A tyrosine on a loop of the target stood out at this site, surrounded by leucines from CDR1 and CDR2 of the starting nanobody. The target was the S1 motif domain of exoribonuclease 2 from Buchnera aphidicola subsp. Cinara cedri. All structures and effects on binding here were computed, not measured.

Target sequence: KKKYQANIIDISKGGIKARLLKTGAYIFIPVTYIHKIRHELNLNSEKGIIYIKNKIYYKVSDIIIVSLLKINNGNKKIIATMI

Starting nanobody: QVQLVESGGGLVQPGGSLRLSCAASGFDDDDDFPLEMGWFRQAPGQGLEAVAAILELLDETYYADSVKGRFTISRDNSKNTLYLQMNSLRAEDTAVYYCAAYVDSDDEFFDGKFYWGQGTLVTVSS

Backbone model:
């Protein structure tokens, strides 16, 4: 799978909004794709932080590595996941 | 408009089996994409627990540790129906089980939306 670098712009209850470094395009990483063990994930939208097992794991401004999964035909949204 | 209708709950003895069904309808083919289809449960006095899920774009499944090896999630695309096969049931599996879909939607760019069924009661008791 081709890998891309992205900058986390915003964290919401629905997931992560990020921006690809090379192109500036926005991507969406669904909250349910971030971590398989659901009770271990805690998301704080106000602080822009995602905790896994009570440790800070992702935060706004982080650079993450992603793969692109699909462009939603209706809204042109790029859906992605962390590697 | 997305609708989820659960069925198959009931009373069963410990060690027994049940199969839950969730009939899904109302997805707009062009605008709504199901990112996850799954089952949650809520026992009396407890919060919601994610039980099992299919992550559509990842082609992966999730199971809570408490149900691994006993429960199997599956989907029949020809009937647009999600199933939860529950084997070796225990008293602690007693709960209302909810079908849920997490959907990427045009109306909420960079956000998804959960749709929930009304729930089906599973009681495991002697």
């Amino acid at each position: 799978k081709k890998k891309y670098q992205a900058n986390i712009i915003d964290i919401s209850k629905g997931g992560i909004k990020a921006r690809l470094l090379k192109t500036g395009a926005y991507i969406f990483i669904p909250v349910t794709y971030i971590h398989k063990i659901r009770h271990e994930l805690n998301l704080n939208s106000e602080k822009g932080i995602i905790y896994i097992k009570n440790k800070i794991y992702y935060k706004v401004s982080d650079i993450i590595i992603v793969s692109l999964l699909k462009i939603n035909n209706g809204n042109k949204k790029i859906i992605a996941t962390m590697i | 408009q997305v609708q989820l209708v659960e069925s198959g709950g009931g009373l069963v003895q410990p060690g027994g089996s049940l199969r839950l069904s969730c009939a899904a309808s109302g997805f707009d083919d062009d605008d709504d994409f199901p990112l996850e289809m799954g089952w949650f449960r809520q026992a009396p006095g407890q919060g919601l627990e994610a039980v099992a899920a299919i992550l559509e774009l990842l082609d992966e499944t999730y199971y809570a540790d408490s149900v691994k090896g006993r429960f199997t999630i599956s989907r029949d695309n020809s009937k647009n129906t999600l199933y939860l096969q529950m084997n070796s049931l225990r008293a602690e599996d007693t709960a209302v089980y909810y079908c849920a879909a997490y959907v990427d939607s045009d109306d909420e760019f960079f956000d998804g939306k959960f749709y929930w069924g009304q729930g089906t009661l599973v009681t495991v008791s002697s």

That tyrosine was target Y33. Numbering runs sequentially along each chain and follows no antibody scheme.

## Mutant 1: L57F and D111S

Bearing L57F and D111S, the nanobody was predicted to bind less strongly than the starting design. In CDR2, L57 had rested against target Y33, L69, K70 and I79, while D111 in CDR3 had hydrogen-bonded to the backbone of target G14. The mutant could not be placed reliably, so its contacts were unknown.

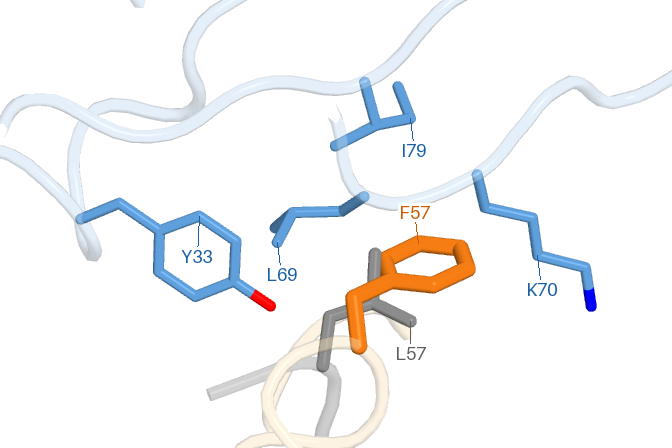
L57F beside target Y33, L69, K70 and I79, with the old side chain gray, the new one orange and target residues blue. Only one of the repeated predictions is pictured each time, with dashes for its possible hydrogen bonds; the text goes by what most predictions agree on, which may be fewer bonds.

## Mutant 2: D104Q and F109Q

Predicted binding by the D104Q/F109Q mutant trailed that of the starting design. Both CDR3 residues had touched target K77, D104 through a salt bridge. Glutamine offers neither the charge nor the ring, a plausible cost, although no dependable pose emerged.

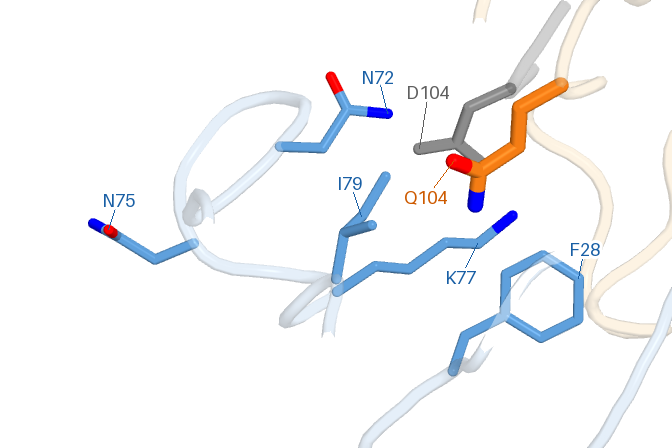
D104Q near target F28, N72, K77 and I79.

## Mutant 3: Y62W and F114L

With Y62W and F114L in place, modelled binding was weaker than at the start. Y62 in CDR2 had lain against target K36 and R38, and F114 in CDR3 had grazed target T32. The new complex was too uncertain to explain the loss.

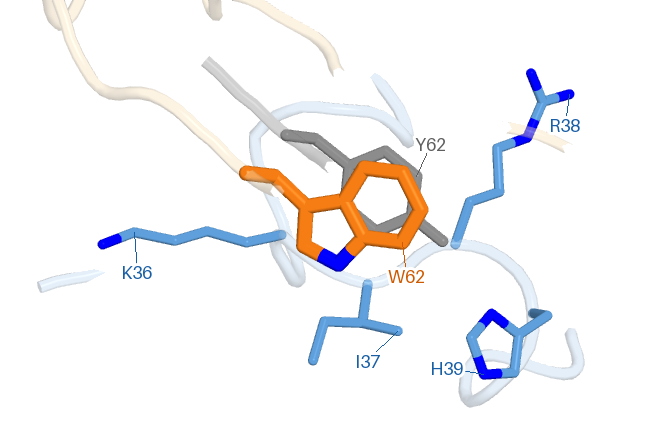
Y62W beside target K36, I37, R38 and H39.

## Mutant 4: L55S and D111N

Carrying L55S and D111N, the nanobody was expected to bind less strongly than the starting design. Serine shortened a CDR2 side chain that had met target Y33, and asparagine removed a charge near target G14. Without a trustworthy pose, the cause stayed open.

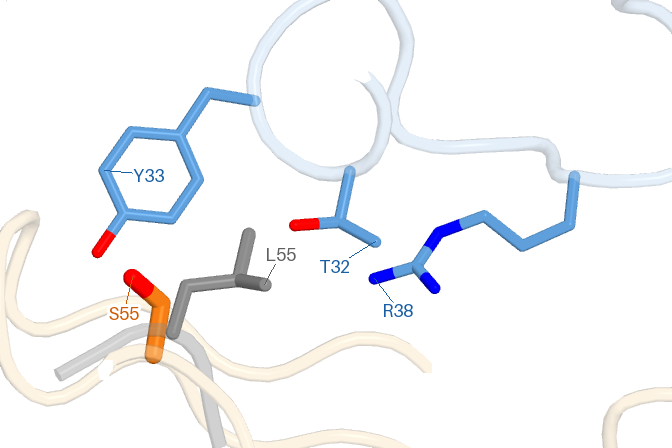
L55S laid onto the earlier design's pose, near target T32, Y33 and R38.

## Mutant 5: F33T and E56I

Computed binding by the F33T/E56I mutant surpassed that of the starting design. In CDR1, F33 had leaned on target K70, whereas threonine hydrogen-bonded to target N72 and touched I79, so a small polar residue may have suited this spot. Binder position 56 only brushed target Y33 before and after. Both replacements were kept.

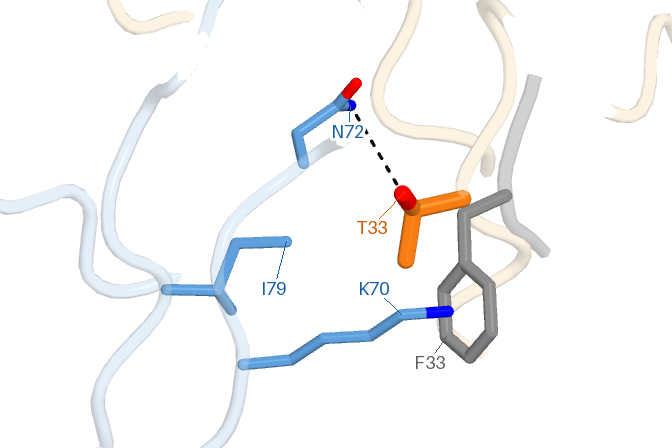
F33T among target K70, N72 and I79.

## Mutant 6: D104I and G112P

With D104I and G112P in CDR3, predicted binding was far stronger than for the best design so far. I104 gave up aspartate's bonds to target N72 and K77 but stayed against F28 and I79, hydrophobic neighbours that probably suited it better. Binder D106 took over the K77 salt bridge. P112 settled onto target F28, which glycine had only skimmed, and may have stiffened the loop. Both were carried forward, their separate contributions unknown.

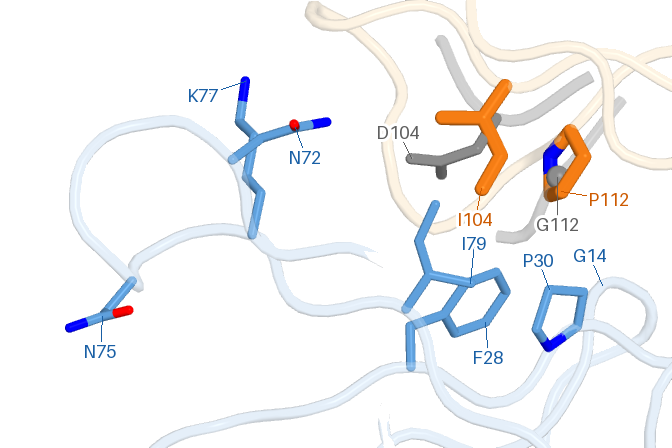
D104I and G112P with target G14, F28, N72, K77 and I79.

## Mutant 7: L35F and P112I

Bearing L35F and P112I, the nanobody was predicted to bind less strongly than the best design so far. In CDR1, F35 kept leucine's contacts with target P30 and Y33 but lost I79. I112 added target G14, while binder F109 left target F28. The bulkier residues may have displaced their neighbours.

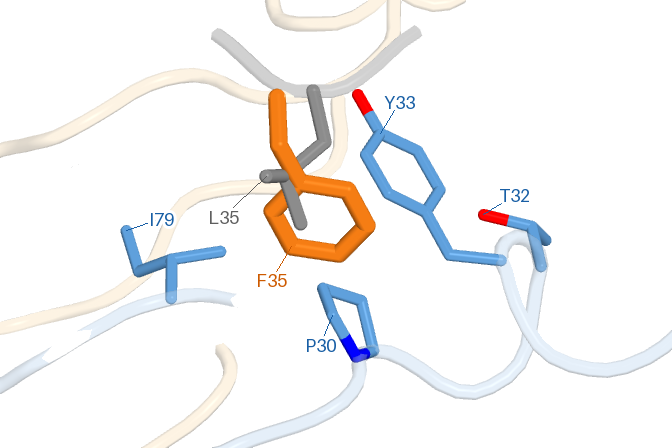
L35F beside target P30, T32, Y33 and I79.

## Mutant 8: Y102W and F109I

Modelled binding by the Y102W/F109I mutant fell behind that of the best design so far. In CDR3, W102 reached target G14 and P30 in addition to V31 and T32, but I109 lost phenylalanine's contact with target I79. Tryptophan's wider reach did not make the pair an improvement.

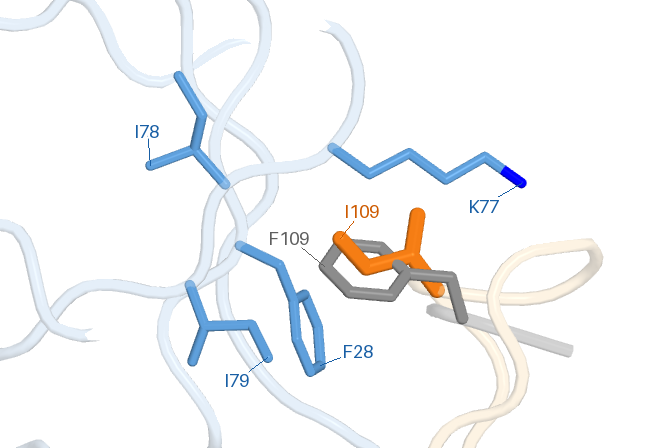
F109I near target F28, K77, I78 and I79.

## Mutant 9: L58F and Y102D

With L58F and Y102D in place, computed binding was far weaker than for the best design so far. L58 in CDR2 had nestled among target Y33, L69, T81 and I83, and Y102 had covered target V31 and T32. Crowding at the former patch or a lost ring at the latter could have hurt, but no reliable pose was available.

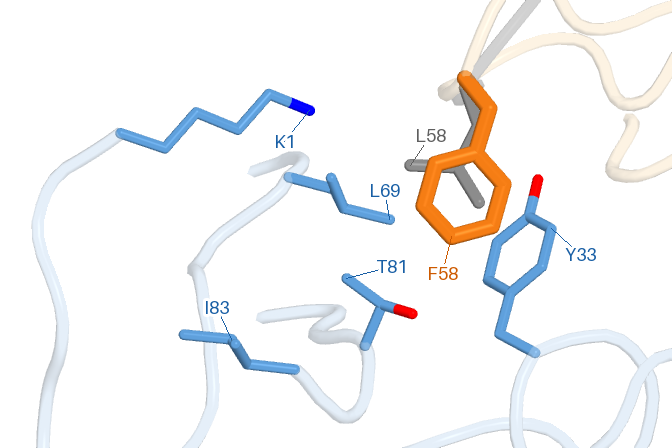
L58F among target Y33, L69, T81 and I83.

## Mutant 10: P34V and F110Y

Carrying P34V and F110Y, the nanobody was predicted to bind more strongly than the best design so far. CDR1 position 34 made no lasting target contact either way, and Y110 in CDR3 lay against target K17 and F28 just as phenylalanine had. The contacts did not explain the gain. Both replacements were kept.

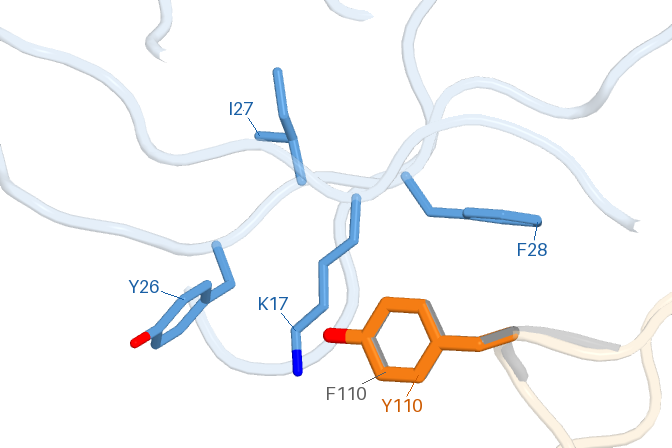
F110Y beside target K17, Y26, I27 and F28.

## Mutant 11: L58I and Y102L

Predicted binding by the L58I/Y102L mutant trailed that of the best design so far. I58 traded target I83 for T81, and L102 held target T32 but lost V31, perhaps for lack of reach. Binder Y62 also came away from target R38.

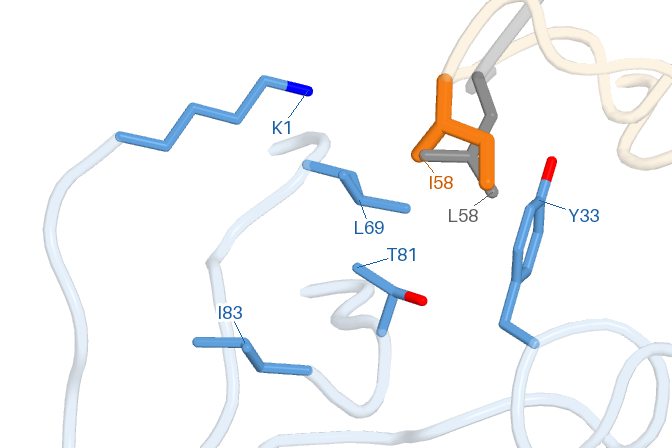
L58I near target Y33, L69, T81 and I83.

## Mutant 12: L58Y and Y110H

With L58Y and Y110H in place, modelled binding was much weaker than for the best design so far. Y58 exchanged target I83 for K1 and T81, while H110 retained target K17 and F28. Contacts with target R38 and V31 disappeared elsewhere, but these shifts hardly explained so large a drop.

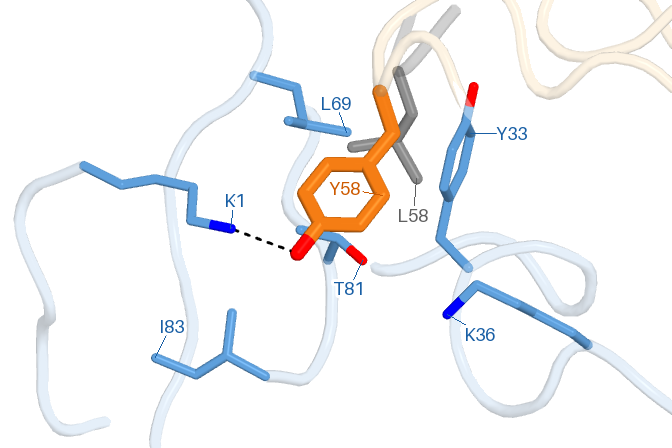
L58Y with target K1, Y33, L69, T81 and I83.

## Mutant 13: E36Q and Y102T

Bearing E36Q and Y102T, the nanobody was expected to bind less strongly than the best design so far. Neutral glutamine in CDR1 lost the salt bridge to target R38, and the short T102 no longer reached target V31. Either loss could have mattered.

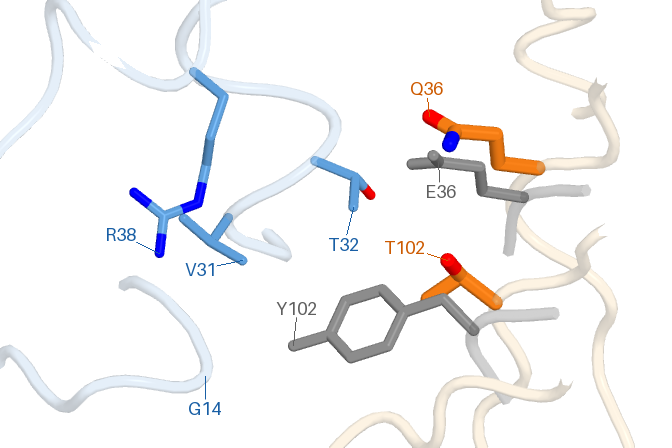
Y102T and E36Q beside target G14, V31, T32 and R38.

## Mutant 14: T33I and L55S

Computed binding by the T33I/L55S mutant fell short of that of the best design so far. Binder T33 had by now been hydrogen-bonding to target K70, and isoleucine, lacking a hydroxyl, merely rested there. S55 kept target Y33 but lost T32, suggesting thinner packing on that loop.

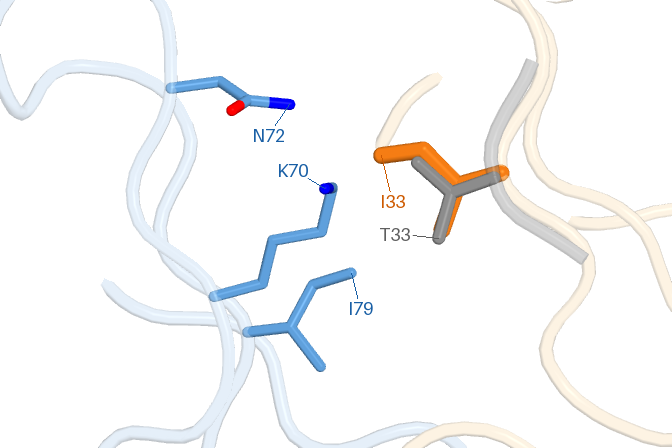
T33I near target K70, N72 and I79.

## Mutant 15: E60D and I104V

With E60D and I104V in place, predicted binding was about the same as for the best design so far. In CDR2, D60 formed a salt bridge with target K36, where glutamate had only grazed I83. The smaller V104 lost target F28 and scarcely reached I79. Gain and loss may have cancelled, and neither replacement was kept.

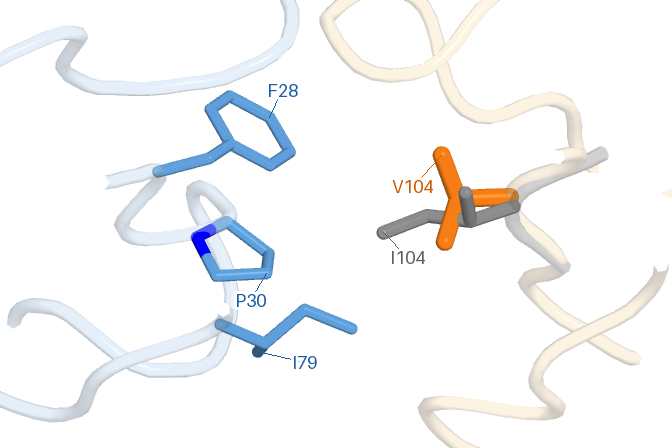
I104V beside target F28, P30 and I79.

## Mutant 16: L57M and F109M

Carrying L57M and F109M, the nanobody was predicted to bind far less strongly than the best design so far. Both positions lost contact with target I79, as did binder L35. Flexible methionines probably enclosed this hydrophobic residue less well than leucine and phenylalanine had.

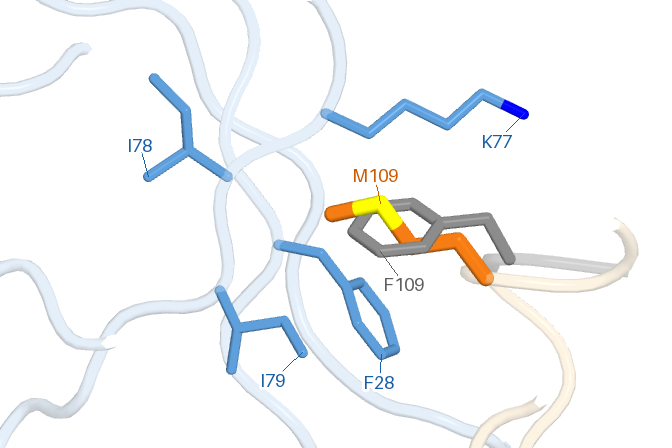
F109M among target F28, K77, I78 and I79.

## Mutant 17: F109W and Y110D

Modelled binding by the F109W/Y110D mutant trailed that of the best design so far. W109 gained target I27 but left I78 and I79. D110 formed a salt bridge with target K17 in place of ring packing, apparently too little to offset what the pair gave up.

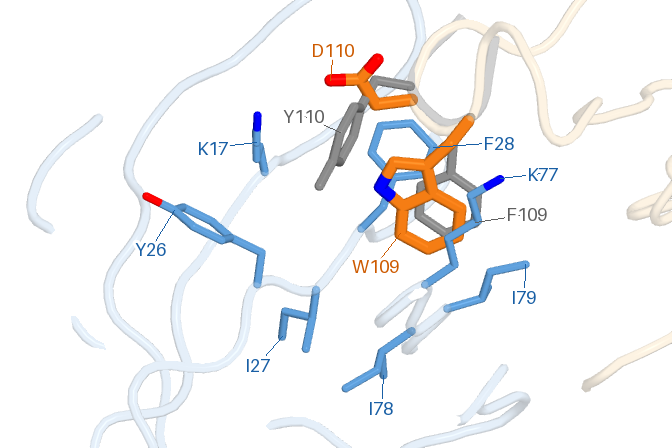
F109W and Y110D with target K17, I27, F28, K77, I78 and I79.

## Mutant 18: L58V and D106Y

With L58V and D106Y in place, computed binding was weaker than for the best design so far. V58 touched target T81 instead of I83. In CDR3, Y106 preserved the backbone hydrogen bond to target K77 but lost the salt bridge, a possible part of the cost.

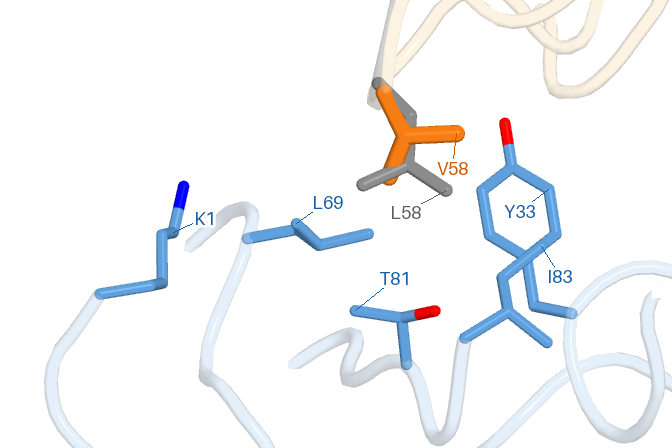
L58V beside target Y33, L69, T81 and I83.

## What the predictions favored

Mutant 10 was the best overall, with far stronger predicted binding than the start. It carried F33T, P34V, E56I, D104I, F110Y and G112P.

Final sequence: QVQLVESGGGLVQPGGSLRLSCAASGFDDDDDTVLEMGWFRQAPGQGLEAVAAILILLDETYYADSVKGRFTISRDNSKNTLYLQMNSLRAEDTAVYYCAAYVISDDEFYDPKFYWGQGTLVTVSS

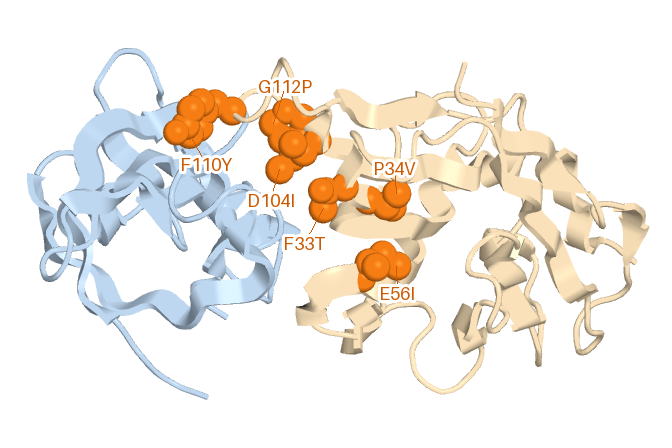
The final complex, with the target pale blue, the binder pale orange and side chains that differ from the start as orange spheres.

The predictions favored close hydrophobic packing around target Y33, F28 and I79. Binder leucines 35, 55, 57 and 58 surrounded Y33, supported by backbone hydrogen bonds. Binder I104, F109, Y110 and P112 covered F28, with I104 and F109 also reaching I79, while binder Y102 spanned target V31 and T32.

Around that core, the favored design gave the target's basic residues polar partners: binder T33 for K70, E36 for R38 and D106 for K77.

Replacements came in pairs, so each positional preference remained an inference. On that footing, the predictions argued against exchanging those leucines, replacing binder Y102 or F109 with either smaller or larger residues, putting histidine or aspartate at 110, and neutralizing binder E36 or D106.